# Mutations in a minibinder against a *Microcystis* DUF4351 protein

The target is a DUF4351 domain-containing protein from *Microcystis*.

Target sequence: MFGLSDLKQTRVYQEALAEGEERGLERGLERGLEQGLQEGERRVVENLLRVRFGELDPEIQAIISRILQLSPEEFTPLVLHCSKQELLKRFPPEKSRGN

Starting binder sequence: GDRRRRRRERRRYRRLLKALIRQMRRYTAVYRRVRRRKGGRRLRRRLRRFIKQAKRIIKAIRRLLAA

Predicted structure:
């Protein structure tokens, strides 16, 4: 007959739903591109450090997320020019042997 | 010895350079597609910053390879 279910079938409800879906798609696209951009930045840092140091040992791997918290302007000189020891001094390894 | 290590390092830099140029071009194309959309101004700014920084890194690697 009618009720909240029937209200959902009205033109006003369907227009509001379409707007909500469009905004959801836009947020999903933005989120996906932001995640892809973040992953791309991580990949660049990892590859630069791998070229410079060979393998990425666990100490360096542990600090990459912290390096990426800096802006690209800040982390680019560090990953191009800092030695492994300088990076570890700037980003000391976390003590995570608490298990 | 040292000559061989340097040659391997330069090859790695060349591969990284190629990958970074491809990624920069990909994001440039994405930026061109989304720059006229309403909404997404934050995303466009972030894409623009990434492209700009990719260009800086590309320049730095090219300078290292030229030396």

The structures and binding effects described here are model predictions, and experiments might show something different.

## E9G/L20F

E9G/L20F is predicted to impair binding relative to the starting design, which remains the reference, meaning the best design so far. The mutations remove a charge and enlarge a hydrophobic side chain in the binder's first helix. Neither design settles reliably on the target, so contacts cannot explain the difference.

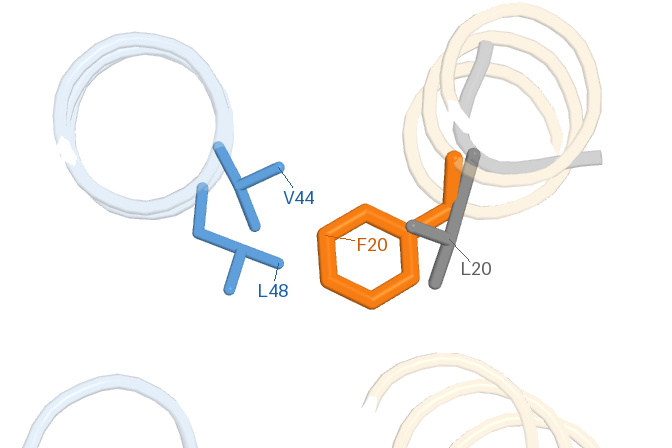
L20F near target Val44 and Leu48, with the old binder overlaid on the new pose, the old side chain gray, the new one orange and target residues blue. These views use one predicted model apiece and draw its polar contacts as dashes; the text follows the consensus of the predictions, so the two can differ.

## R12K/F50P

The R12K/F50P mutant is predicted to impair binding and is set aside. Its placement is as uncertain as that of the reference. Proline lacks a backbone NH and may disturb the binder's second helix, but its effect cannot be separated from that of Lys12 in the first.

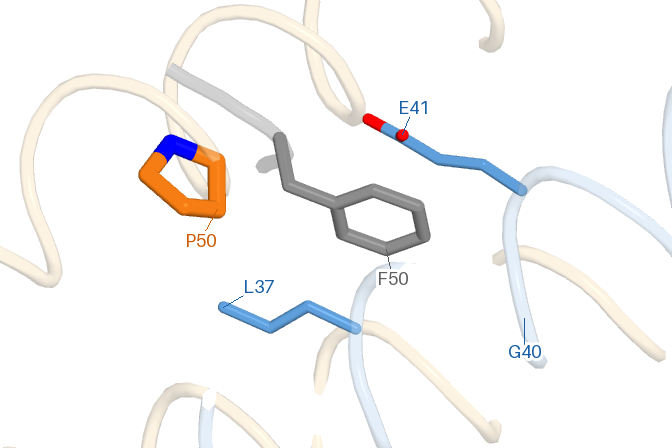
F50P beside target Leu37, Gly40 and Glu41.

## F50I

On its own, F50I is predicted to impair binding, so the binder keeps Phe50. Isoleucine preserves hydrophobic character but replaces a broad ring with a smaller, branched side chain. Shape or size may therefore matter here, although there is no dependable pose to confirm it.

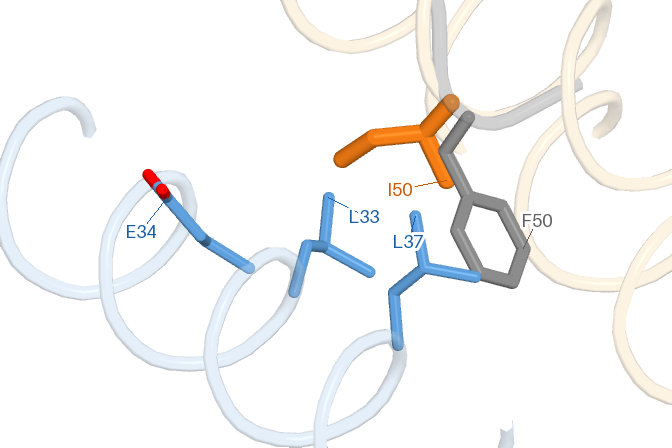
F50I near target Leu33, Glu34 and Leu37, with the old binder superimposed on the new pose.

## L47Q/R56D

Together, L47Q and R56D are predicted to impair binding, and neither is retained. Both lie in the binder's second helix, where one makes a hydrophobic position polar and the other reverses a charge. An added acid may suit this glutamate-rich target poorly, but the binding geometry remains unresolved.

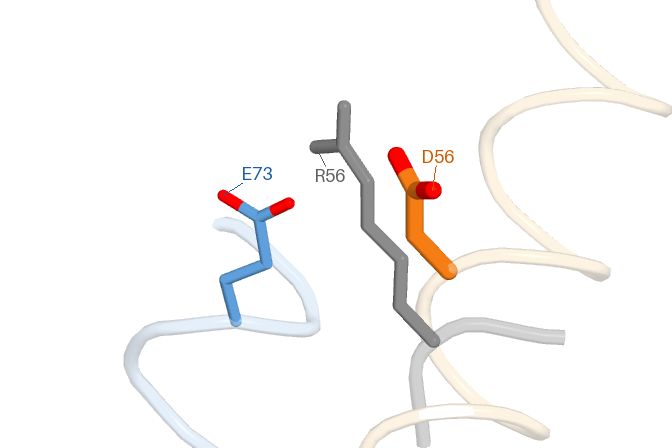
R56D and target Glu73, with the old binder placed on the new pose.

## Y27L/R46M

Y27L/R46M is predicted to impair binding, leaving the starting design as the reference. The binder loses an aromatic ring from its first helix and a positive charge from its second. With no reliable pose for either design, the cost cannot be traced to a contact.

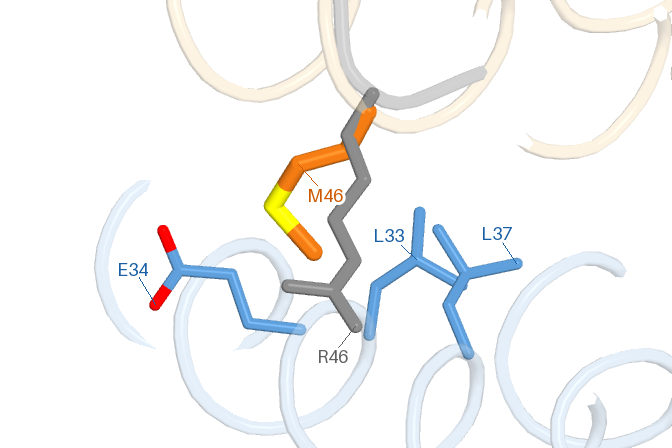
R46M near target Leu33, Glu34 and Leu37, with the old binder overlaid on the new pose.

## R46K

The conservative mutation R46K is predicted to improve binding, and this mutant becomes the reference. The binder now adopts a well-defined pose, in which its Lys46 brushes target Glu34 and Leu37. Lysine keeps the positive charge with a more compact tip, which may fit better beside the glutamate, though such light contact hardly explains the gain.

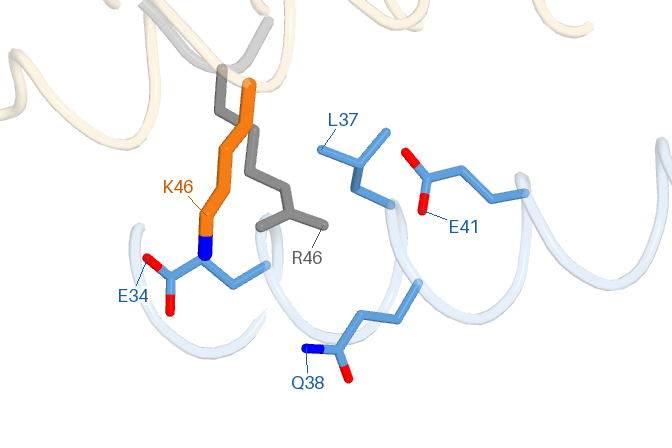
R46K among target Glu34, Leu37, Gln38 and Glu41.

## L20F/F50L

L20F/F50L is predicted to impair binding severely and is discarded. In the reference, binder Leu20 rests on target Val44, while binder Phe50 covers target Leu37, Glu41 and Val44. The mutant has no reliable pose. Because the two positions meet at the same valine, enlarging one and shrinking the other may spoil a shared hydrophobic fit.

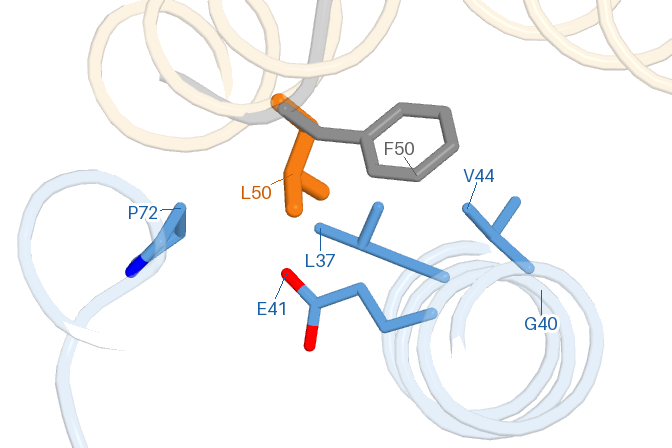
F50L, with the mutant overlaid on the earlier pose, beside target Leu37, Gly40, Glu41, Val44 and Pro72.

## E9Q

E9Q is predicted to improve binding and joins Lys46 in the reference. Binder Glu9 has no consistent partner on the target, whereas Gln9 packs against target Val51 and hydrogen-bonds to its backbone. The likely advantage is that an amide, unlike a charged carboxylate, can donate a hydrogen bond and sits more readily beside a nonpolar residue.

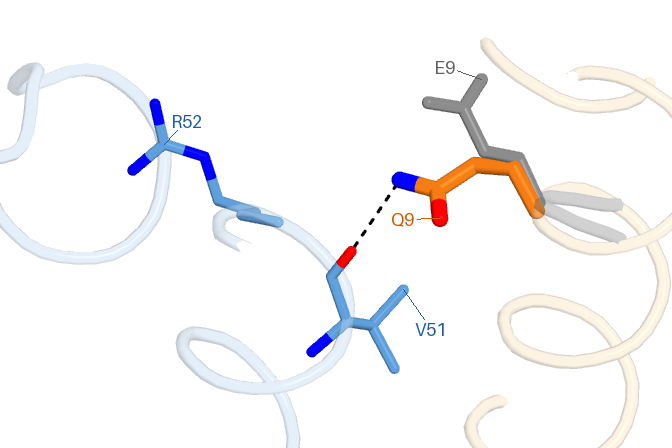
E9Q next to target Val51 and Arg52.

## Y27F/R33A

The pair Y27F/R33A is predicted to improve binding, and both mutations are carried forward. Binder Tyr27 hydrogen-bonds to the backbone of target Gly36 and lies against Leu37. Phe27 gives up that bond but packs against both residues. Binder position 33 makes no lasting contact as arginine or alanine.

Elsewhere, binder Gln23 gains packing with target Gly40, and binder Leu47 with target Leu37. A closer overall fit may outweigh the lost bond, but neither mutation can be credited alone.

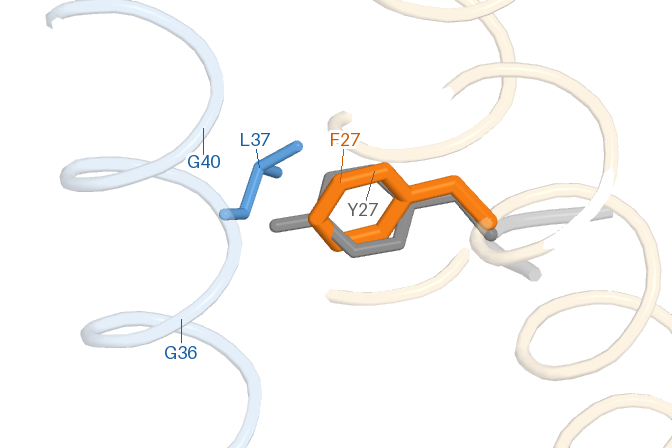
Y27F against target Gly36, Leu37 and Gly40.

## R37Q/R49K

R37Q/R49K is predicted to impair binding sharply, so both arginines stay. In the reference, Arg37 in the binder's loop grazes target Glu26 and Leu29. Binder Arg49 packs against target Pro72 and forms a salt bridge with Glu73. The mutant loses its defined pose, perhaps because Gln37 lacks the charge or because Lys49 lacks arginine's reach and flat guanidinium group.

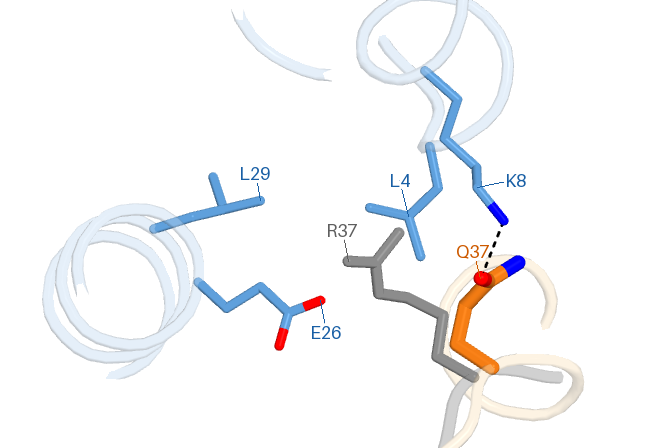
R37Q with target Leu4, Lys8, Glu26 and Leu29.

## A19E/F27Q

A19E/F27Q is predicted to improve binding and becomes the reference. Binder Glu19 just reaches target Asn47, where Ala19 has no steady contact. Binder Gln27 retains the phenylalanine's packing with target Leu37 but not with Gly36.

Meanwhile, binder Gln9 stops packing against target Val51, and binder Gln23 loses both its packing and its backbone hydrogen bond with target Gly40. These changes do not readily explain the gain, although they suggest that position 27 can do without a ring.

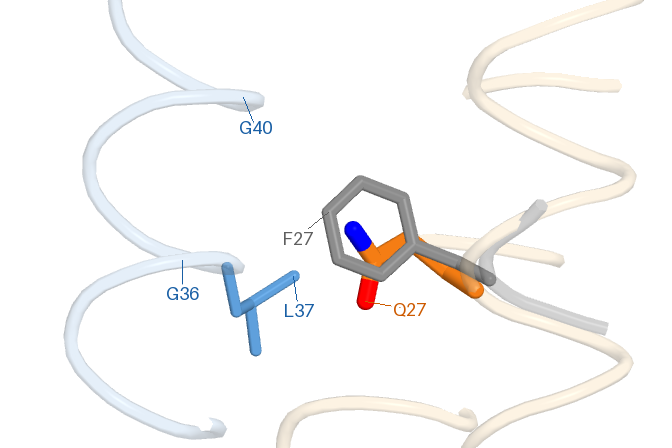
F27Q beside target Gly36, Leu37 and Gly40.

## L16M/L47F

Although both positions remain hydrophobic, L16M/L47F is predicted to impair binding greatly and is dropped. Binder Leu16 nestles against target Asn47, Leu48 and Val51, whereas Met16 only skims Asn47. Binder Phe47 keeps the leucine's contact with target Leu37 and adds Leu33.

The wider interface also changes. Binder Phe50 gains target Gly40, and binder Ile57 gains target Val44 and Leu48. However, binder Arg12 leaves target Val51, binder Ala60 leaves target Leu80, and binder Gln53 loses its hydrogen bond to target Thr76. The binder appears to shift, with the new packing failing to make up for the old.

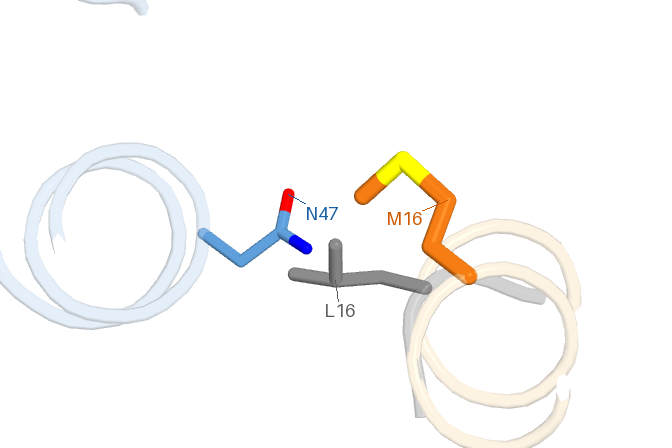
L16M and target Asn47, with the old binder superimposed on the new pose.

## Q23A

Q23A is predicted to leave binding essentially unchanged, and the reference keeps Gln23. By this stage, that binder residue makes only glancing contact with target Gly40, Arg43 and Val44, and alanine makes none consistently. The side chain therefore seems to contribute little.

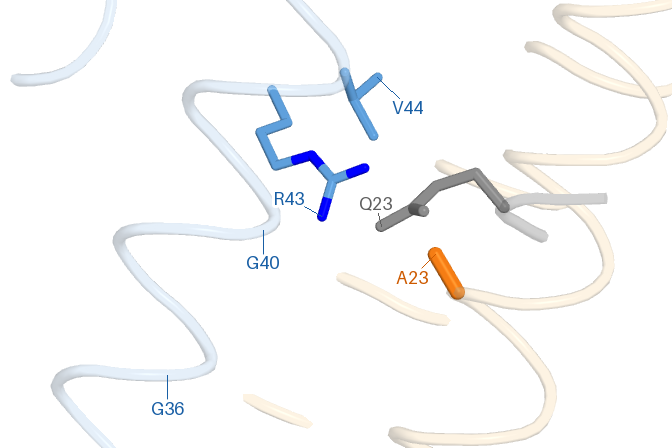
Q23A near target Gly36, Gly40, Arg43 and Val44.

## Q27M/Q53A

Q27M/Q53A is predicted to improve binding, and both mutations enter the reference. Binder Met27 touches target Leu37 more lightly than Gln27 does. In the second helix, binder Gln53 lies against target Pro72, Glu73 and Thr76 and hydrogen-bonds to the threonine, while Ala53 keeps only the proline contact.

The lost contacts do not account for an improvement. Alanine may stabilize the helix or avoid the cost of burying an amide, but its contribution is not isolated from that of Met27.

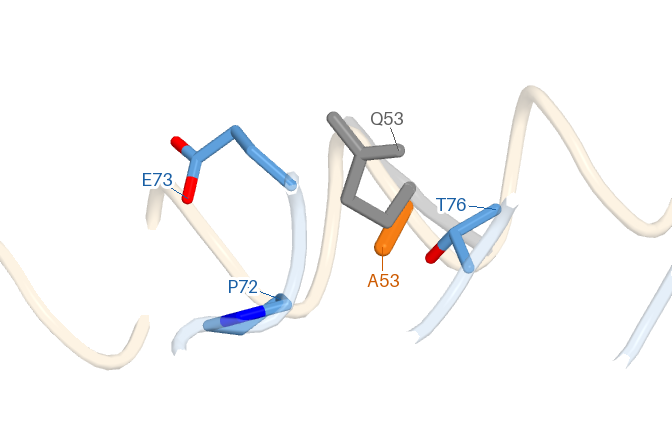
Q53A facing target Pro72, Glu73 and Thr76.

## K46T

K46T alone is predicted to impair binding markedly, so Lys46 is retained. In the current reference, this binder lysine forms a salt bridge with target Glu34. The short, neutral threonine packs against target Leu37 instead, and the salt bridge between binder Arg49 and target Glu73 also disappears. Charge pairing probably matters here, though the earlier advantage of lysine over arginine implies that geometry counts too.

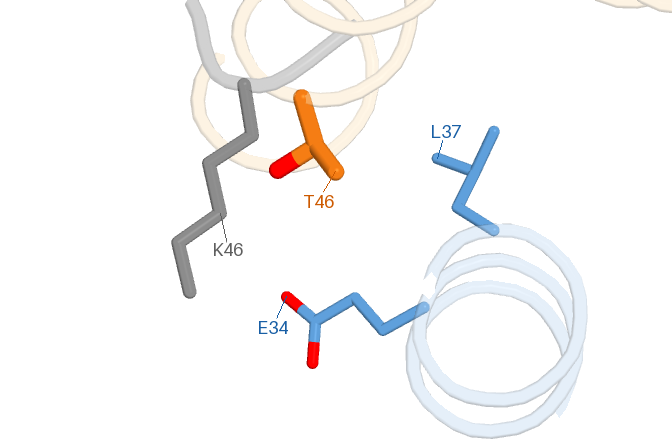
K46T beside target Glu34 and Leu37.

## L47T

The L47T mutant is predicted to impair binding and is not kept. Binder Leu47 packs against target Leu37, which the smaller, more polar threonine scarcely reaches. New packing between binder Val34 and target Leu33 apparently does not compensate, suggesting that the contact between the two leucines is worth preserving.

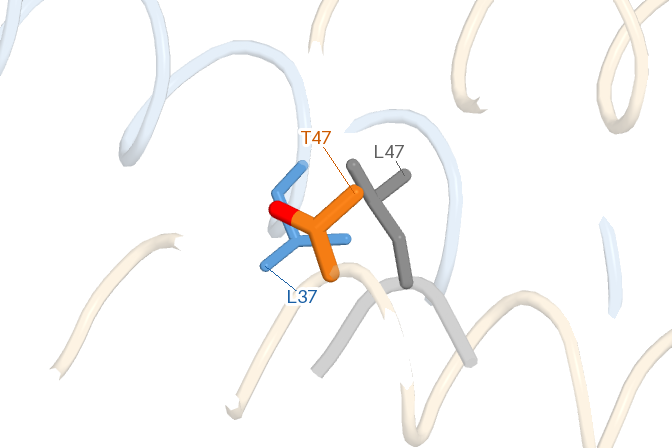
L47T opposite target Leu37.

## Q9N/L16H

Q9N/L16H is predicted to impair binding heavily, and the reference stands. Binder Gln9 normally hydrogen-bonds to the backbone of target Val51, while binder Leu16 sits against target Asn47, Leu48 and Val51. The mutant cannot be placed with confidence. Asparagine may be too short for the bond, or histidine too polar for the largely hydrophobic patch.

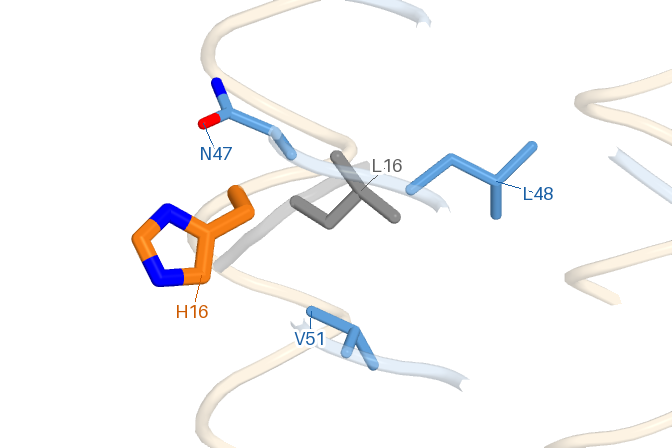
L16H near target Asn47, Leu48 and Val51, with the mutant overlaid on the earlier pose.

## I57W

I57W is predicted to impair binding by a wide margin, so the binder keeps Ile57. The isoleucine packs against target Thr76 and Leu80. Tryptophan leaves Leu80, instead contacting target Val44, Phe75 and Thr76 and hydrogen-bonding to the threonine.

At the same time, binder Arg12, Leu47 and Arg49 lose their packing with target Val51, Leu37 and Pro72, respectively. The bulky indole probably gains its local contacts by displacing the rest of the binder.

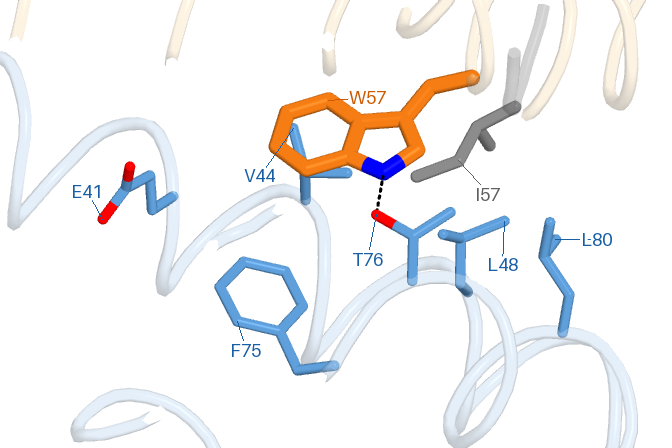
I57W among target Glu41, Val44, Leu48, Phe75, Thr76 and Leu80.

## Q9V/F50S

Q9V/F50S is predicted to impair binding substantially and is rejected. Binder Val9 cannot make the glutamine's hydrogen bond to the backbone of target Val51 and only brushes that residue. Binder Ser50 hydrogen-bonds to target Glu41 but forfeits the ring's packing across Leu37, Glu41 and Val44.

Target Arg43 gains a salt bridge with binder Glu19, yet also comes close to the like-charged binder Arg26. Lost hydrophobic coverage is a plausible cause, consistent with F50I, although Val9 may share responsibility.

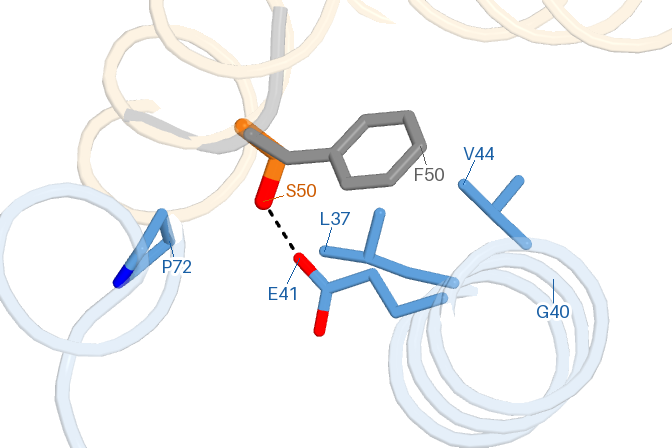
F50S beside target Leu37, Gly40, Glu41, Val44 and Pro72.

## The final design

The best design overall is the reference established by Q27M/Q53A, which differs from the start by E9Q/A19E/Y27M/R33A/R46K/Q53A. It is predicted to bind far better than the starting design, and its interface is modelled with confidence.

Final binder sequence: GDRRRRRRQRRRYRRLLKELIRQMRRMTAVYRAVRRRKGGRRLRRKLRRFIKAAKRIIKAIRRLLAA

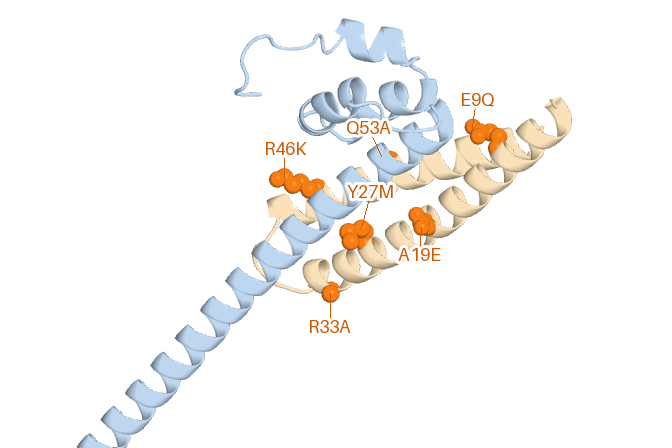
The whole final complex, with the target pale blue, the binder pale orange and the side chains that differ from the start shown as orange spheres.

## What the target wants from a binder

The predictions favor well-fitted hydrophobic side chains along the target's helices. Binder Phe50 spans target Leu37, Glu41 and Val44, supported by binder Leu47 on the leucine and Leu20 on the valine. Binder Leu16 covers target Asn47, Leu48 and Val51, and binder Ile57 meets target Thr76 and Leu80. Single mutations support a ring at position 50, leucine over threonine at 47 and isoleucine over tryptophan at 57. The evidence for Leu16 and Leu20 comes only from paired mutations.

Around this core, the predictions favor positive charges facing the target's glutamates: binder Lys46 with Glu34, Arg49 with Glu73 and Arg37 with Glu26. Glutamine is preferred at binder position 9, where it bonds to the backbone of target Val51. The final design also pairs binder Glu19 with target Asn47 through a hydrogen bond and rests binder Ala53 on target Pro72, though neither is tested alone. Binder position 23 tolerates alanine, and position 27 appears to accept varied side chains.

The changes to avoid, on these predictions, are shrinking binder Phe50 or Leu47, adding great bulk at position 57 and removing the charge at position 46. A new local contact is unlikely to help if it costs established packing or salt bridges elsewhere.